User: A phenylalanine on a loop stands out in the site I am looking at, on an elongation factor Tu-type domain-containing protein from Thermococcaceae.

The target sequence is MFKFFKRKGEDEKDVTGKPVGKVKVESILKVGFRDVIICEVLEGIVKVGYKVKKGKKVAGIVSMEREHKKIEFAIPGDRVGMMLEKNINAEKDDILEVYLV

The starting minibinder, 84 residues long, is SLSPKEKIKKLLDIYKKIPNASDEELKKYGKEVKSLKIKQEDFEGLSPEEKEEALALYKAVTMNNKNALEGLRQLKKFLQKASQ

The predicted pose of the binder on its target:
């Protein structure tokens, strides 16, 4: 597990409280009990285990795929399918912040 | 036009310089990193350590599109502490 800016588990909080990434939502799919968000990474780095926030709703990233392959991280310009642990009511064209915890 | 290996070599070379860089050097490094136009494929084949280092630098530069300097200052501080 990558811990360069902070020792992180999947539930840890960002030490600074600042976002580490930003994504733009292109579409949303329901897969079982979870949302899959198709999005483009706009800023920073997004990793499996990080949190996505919309308003007061926060959800962990369970997995990501790019071009039909599982990936562990995404960088700006990447277009990914991101499976969230719970519903945050993301909508097309939302700009969402990503946090370490 | 740089190959993936050449891009990563530049990232890793810059990473090594971060602990001793001035703010002006950090600004210059931020511009250099952004100019590489790194893609996901550029990270293929790296050792876990190389990937971790290259991603740490790229994360620092891209945390805030408007100000790579602050991200790089945080990385510098972290690396200086890690060397104690």
């Amino acid at each position: 597990m990558f811990k360069f800016f902070k020792r992180k588990g999947e539930d840890e909080k960002d030490v600074t409280g600042k976002p580490v990434g930003k994504v733009k939502v292109e579409s949303i799919l329901k897969v079982g009990f979870r949302d899959v968000i198709i999005c483009e990474v706009l800023e920073g780095i997004v990793k499996v285990g990080y949190k996505v926030k919309k308003g007061k709703k926060v959800a962990g990233i369970v997995s990501m795929e790019r071009e039909h392959k599982k990936i562990e991280f995404a960088i700006p310009g990447d277009r990914v399918g991101m499976m969230l642990e719970k519903n945050i009511n993301a909508e097309k064209d939302d700009i969402l912040e990503v946090y370490l915890v | 036009s740089l190959s993936p290996k050449e891009k990563i070599k530049k990232l890793l070379d810059i990473y090594k310089k971060i602990p001793n860089a001035s703010d002006e050097e950090l600004k210059k490094y931020g511009k250099e990193v952004k100019s590489l136009k790194i893609k996901q494929e550029d990270f293929e084949g790296l050792s876990p350590e190389e990937k971790e280092e290259a991603l740490a630098l790229y994360k620092a530069v891209t945390m805030n599109n408007k100000n790579a300097l602050e991200g790089l200052r945080q990385l510098k501080k972290f690396l200086q502490k890690a060397s104690q």

How should I read the comparisons between its variants?

Model: Every structure and every effect on binding described here is computed, not measured. Each step compares an edit with the template, meaning the best design so far.

User: What does A60M do?

Model: Binder Ala60 is in helix 3, with unknown contacts because the starting design has no reliable placement on the target. The calculation rates the edit about level with the template, so it is not kept. Met60 finds no lasting partner on the target.

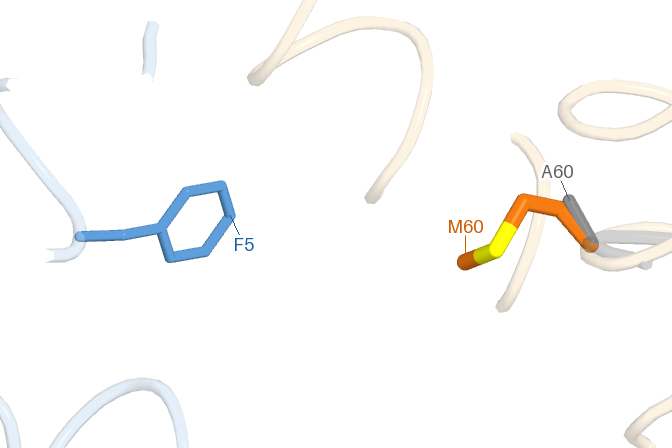
A60M is shown near target Phe5, with the old side chain gray, the new one orange and target residues blue. The close-ups each come from a single predicted structure, whose polar contacts are dashed; the description keeps to bonds found in a majority of the models.

User: And M63P?

Model: Binder Met63, also in helix 3, likewise has no contacts that can be assigned. The edit is disfavored. The placement stays uncertain, but proline lacks a backbone NH and may disturb the helix.

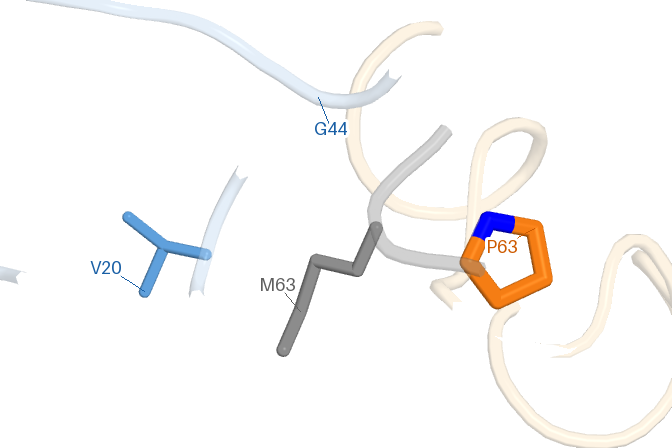
M63P is shown with target Val20 and Gly44.

User: What about N65I?

Model: Asn65 sits in a binder loop, its partners undefined in this template. The calculation disfavors isoleucine. This variant does not dock convincingly either, so contacts cannot explain the result.

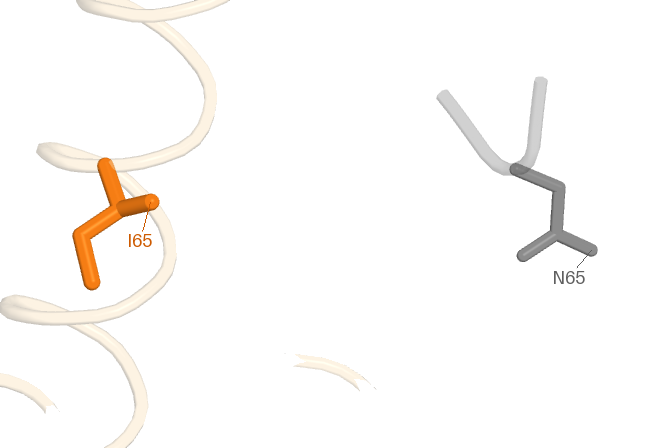
N65I is shown with the old binder laid onto the new pose.

User: How does Q40P fare?

Model: Gln40 is another binder loop residue whose contacts are unresolved. Proline is disfavored, and the complex remains ill-defined. Losing a hydrogen-bonding side chain or stiffening the loop could be responsible.

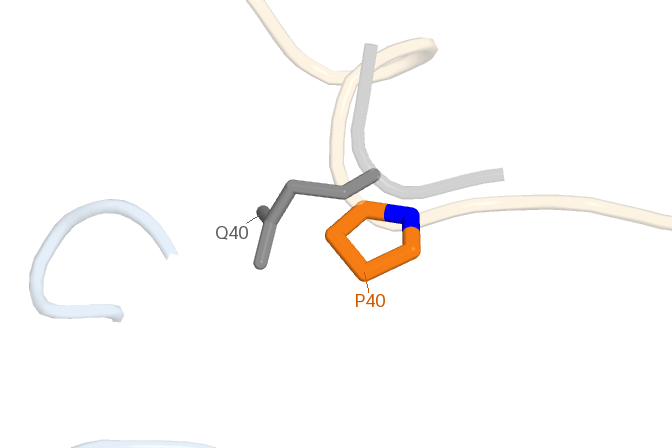
Q40P is shown with the old binder overlaid on the new pose.

User: What happens with L46V?

Model: Leu46 lies in a binder loop, again without known partners. This edit is favored by the calculation and enters the template. The binder now has a defined placement, yet Val46 makes no consistent target contact, so the smaller side chain may act indirectly through the shape of the loop.

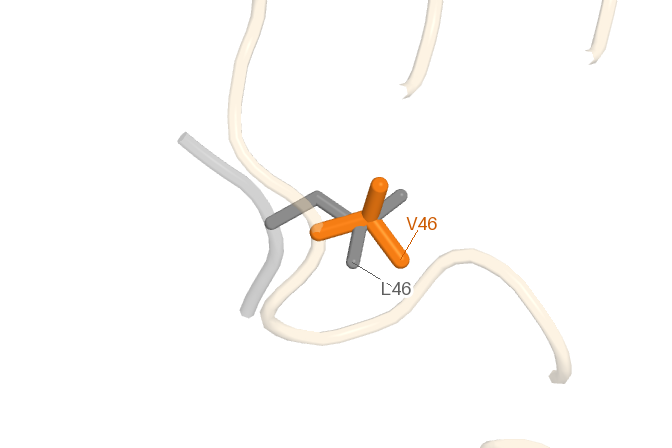
L46V is shown with no target residue near enough to draw.

User: And K59G on that template?

Model: Binder Lys59, in helix 3, rests against target Val20 and Ile45. The calculation strongly favors glycine, and the template becomes L46V+K59G. Gly59 only grazes target Phe5, Gly44 and Ile45, but binder Thr62 gains a backbone-to-backbone hydrogen bond with target Gly44. Binder Ala56 and Leu75 reach target Phe4, while binder Tyr58 leaves target Pro76. Removing a long, charged side chain from this nonpolar patch probably lets the helix settle closer.

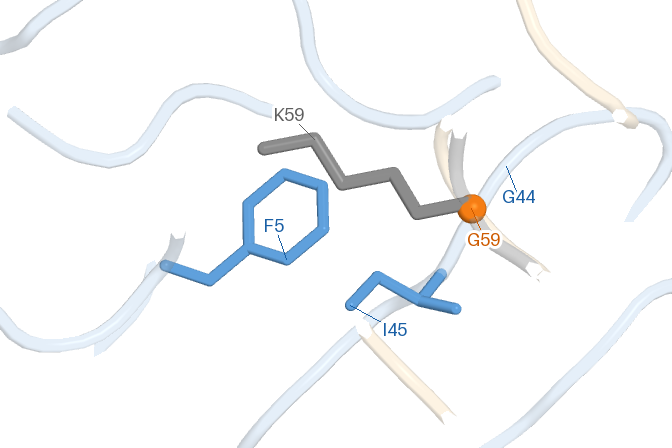
K59G is shown with target Phe5, Gly44 and Ile45, the old binder laid onto the new pose.

User: What does T62D do?

Model: Binder Thr62, in helix 3, hydrogen-bonds to the backbone of target Gly44 through both its backbone and its side chain, and touches target Pro76. Aspartate is strongly disfavored. The binder no longer docks reliably, plausibly because a carboxylate cannot replace the hydroxyl as a donor and is costly to bury.

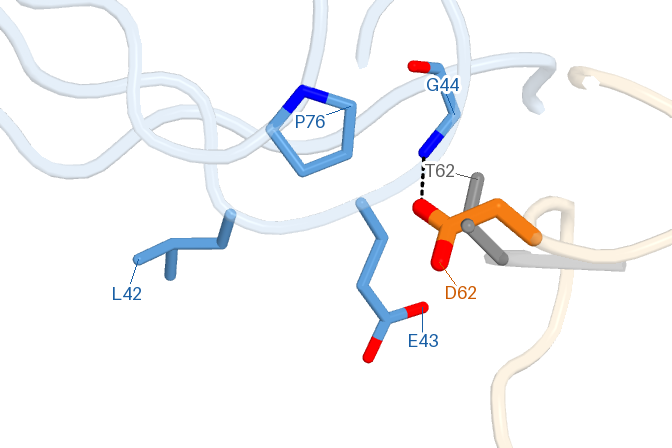
T62D is shown with target Leu42, Glu43, Gly44 and Pro76.

User: How about K51Y?

Model: Binder Lys51, in helix 3, lies against Phe73, the target's loop phenylalanine. The calculation disfavors the edit. Tyr51 still meets that ring, but binder Met63 loses target Pro19, Val20 and Gly21, suggesting that the added bulk shifts the far end of the helix.

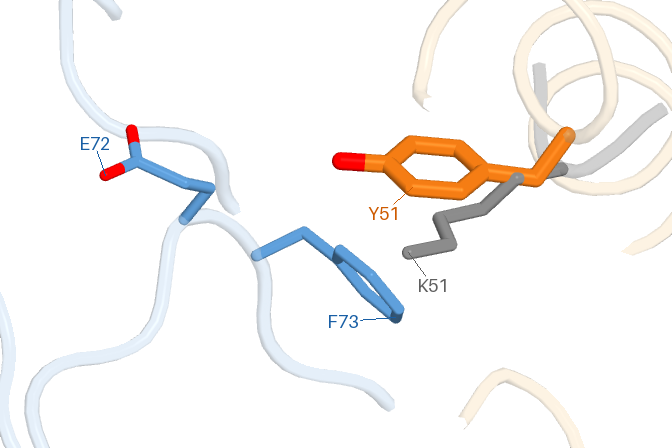
K51Y is shown with target Glu72 and Phe73.

User: And L55K?

Model: Binder Leu55, in helix 3, nestles against target Ile45 and Phe73. Lysine is disfavored here. It keeps both contacts but brings a positive charge near target Lys47, and repulsion may rearrange the interface. Binder Lys51 loses target Phe73, and binder Met63 loses target Pro19 and Gly21. New contacts do not make up for this: binder Phe43 meets target Ile75, binder Tyr58 meets target Ile45, and binder Asn65 hydrogen-bonds to the backbone of target Leu42.

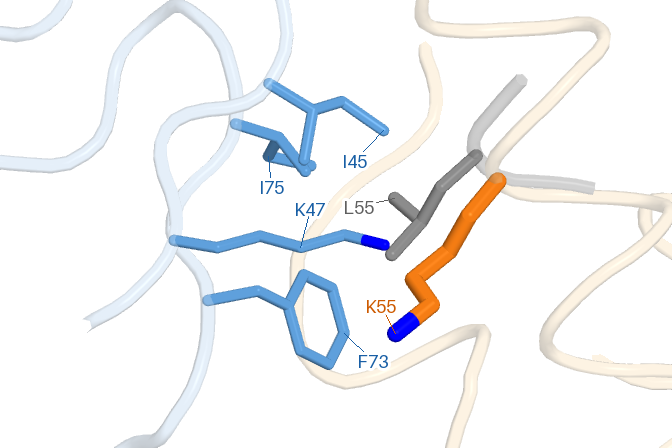
L55K is shown with target Ile45, Lys47, Phe73 and Ile75.

User: What comes of Y15F?

Model: Binder Tyr15, in helix 1, has no persistent contact with the target. The calculation is essentially indifferent, and the template stands. Phe15 does not engage the target either. Binder Leu75 loses target Phe4, which suggests that this contact matters little.

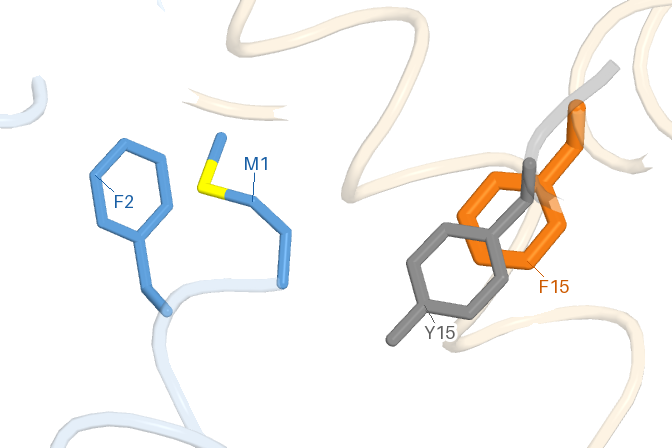
Y15F is shown with target Met1 and Phe2.

User: What about L55F?

Model: This again replaces the binder leucine that touches target Ile45 and Phe73. The edit is heavily disfavored by the calculation. No dependable placement remains, so being hydrophobic is apparently not enough; the rigid ring is probably too large for the space.

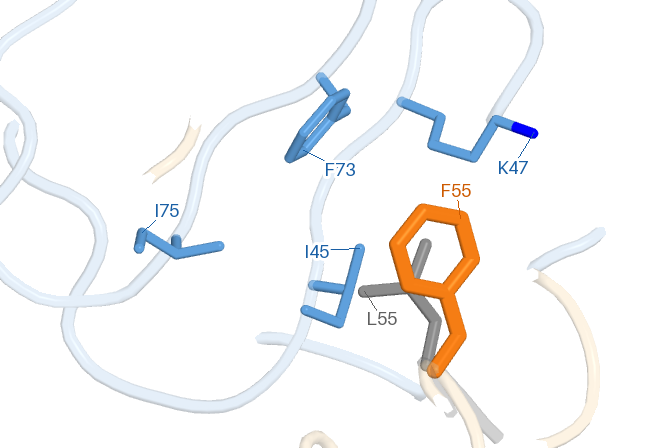
L55F is shown with target Ile45, Lys47, Phe73 and Ile75.

User: How does Q40D compare?

Model: In this template, binder Gln40 leans on target Arg66 and Phe73, and hydrogen-bonds to the Phe73 backbone and to target Asp78. The calculation strongly disfavors aspartate, and the docking becomes uncertain. Despite the nearby arginine, a shorter, negative side chain probably cannot reproduce the amide's hydrogen bonds and may repel Asp78.

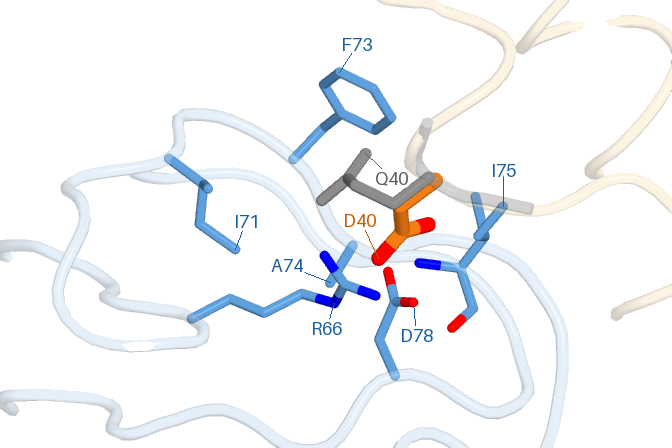
Q40D is shown with target Arg66, Phe73 and Asp78, the variant laid onto the earlier design's pose.

User: And F78E?

Model: Binder Phe78, in helix 4, contacts Lys3 and Phe4 near the target's N-terminus. Glutamate is favored and is carried forward. Glu78 holds no steady contact with the target, and binder Ala56 also lets go of target Phe4. The contacts do not explain the gain, though they suggest that gripping this segment is unnecessary.

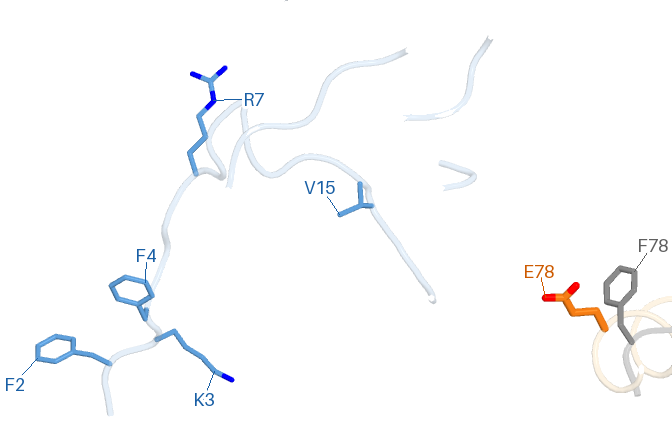
F78E is shown with target Phe2, Lys3, Phe4, Arg7 and Val15.

User: What does L55V do?

Model: Binder Leu55 still sits on target Ile45 and Phe73. The calculation disfavors valine. Val55 touches both, but binder Met63 loses target Pro19, Gly21 and Glu43. The helix may have to tilt for the shorter side chain to reach. Together with the lysine and phenylalanine variants, this points to a need for leucine's size and shape as well as its nonpolar character.

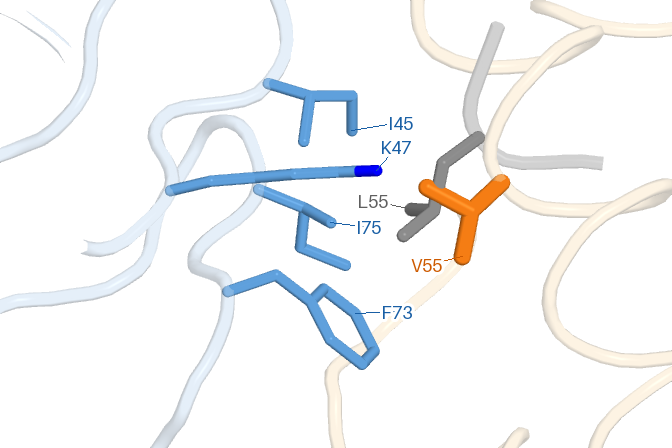
L55V is shown with target Ile45, Lys47, Phe73 and Ile75.

User: How about T62V?

Model: Binder Thr62 has its backbone and side-chain hydrogen bonds to target Gly44 and its contact with target Pro76. Valine is disfavored by a wide margin. It keeps the backbone bond and touches both residues, but the side-chain bond is gone. Binder Gln40 also loses target Asp78, and binder Met63 loses target Pro19. Since valine closely matches threonine in shape, the hydroxyl is the likely key, which fits the aspartate result too.

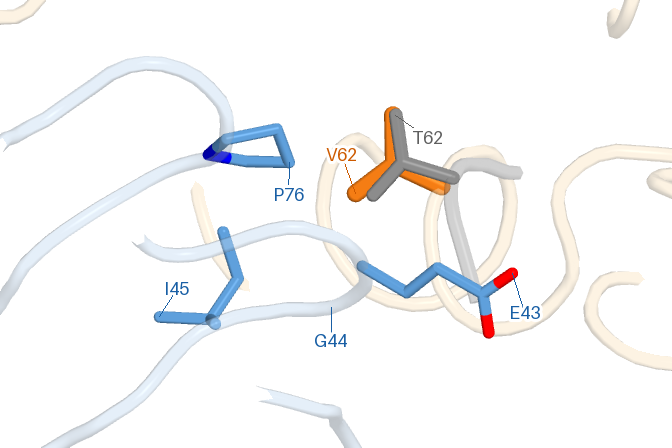
T62V is shown with target Glu43, Gly44, Ile45 and Pro76.

User: And Y58W?

Model: Binder Tyr58, in helix 3, presses against target Ile75. The calculation sharply disfavors tryptophan. Trp58 touches the same residue, so the contacts leave the drop unexplained; the larger ring may simply fit poorly.

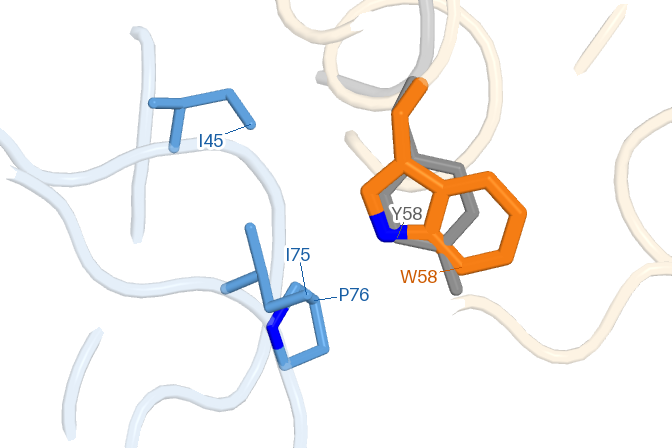
Y58W is shown with target Ile45, Ile75 and Pro76.

User: Which design ranks highest overall?

Model: L46V+K59G+F78E does. It is strongly favored over the start, and its interface is predicted with confidence.

Its sequence is SLSPKEKIKKLLDIYKKIPNASDEELKKYGKEVKSLKIKQEDFEGVSPEEKEEALALYGAVTMNNKNALEGLRQLKKELQKASQ

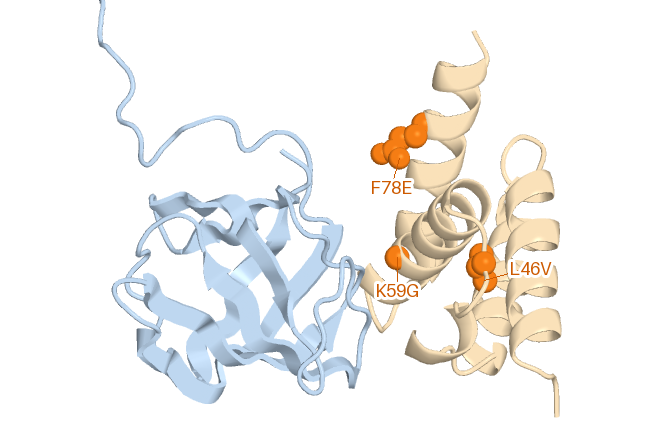
The whole final complex is shown with the target pale blue, the binder pale orange and the side chains that differ from the start as orange spheres.

User: So what does this target want from a binder?

Model: The predictions favor a helix lying close against the target's Gly44 and Ile45 loop. On the binder, that means glycine at 59 to leave room, threonine at 62 to hydrogen-bond to the target backbone, leucine at 55 against target Ile45 and Phe73, and tyrosine at 58 on target Ile75. Binder Met63 covers target Pro19, Val20 and Gly21, and several disfavored edits loosen that contact.

Target Phe73 also gathers binder Gln40, Phe43 and Lys51, with the glutamine's amide linking its backbone to target Asp78. In the final model, binder Glu41 forms a salt bridge with target Arg66 and binder Asn65 hydrogen-bonds to target Glu43, though no step isolates either interaction. Outside the contact surface, the calculation prefers valine to leucine at binder position 46 and glutamate to phenylalanine at 78.

The predictions argue against added aromatic bulk at binder positions 51, 55 and 58, lysine or valine at 55, aspartate at 40, and losing the hydroxyl at 62. Proline at 40 or 63 and isoleucine at 65 are also disfavored, though only in comparisons where the binder's placement is uncertain.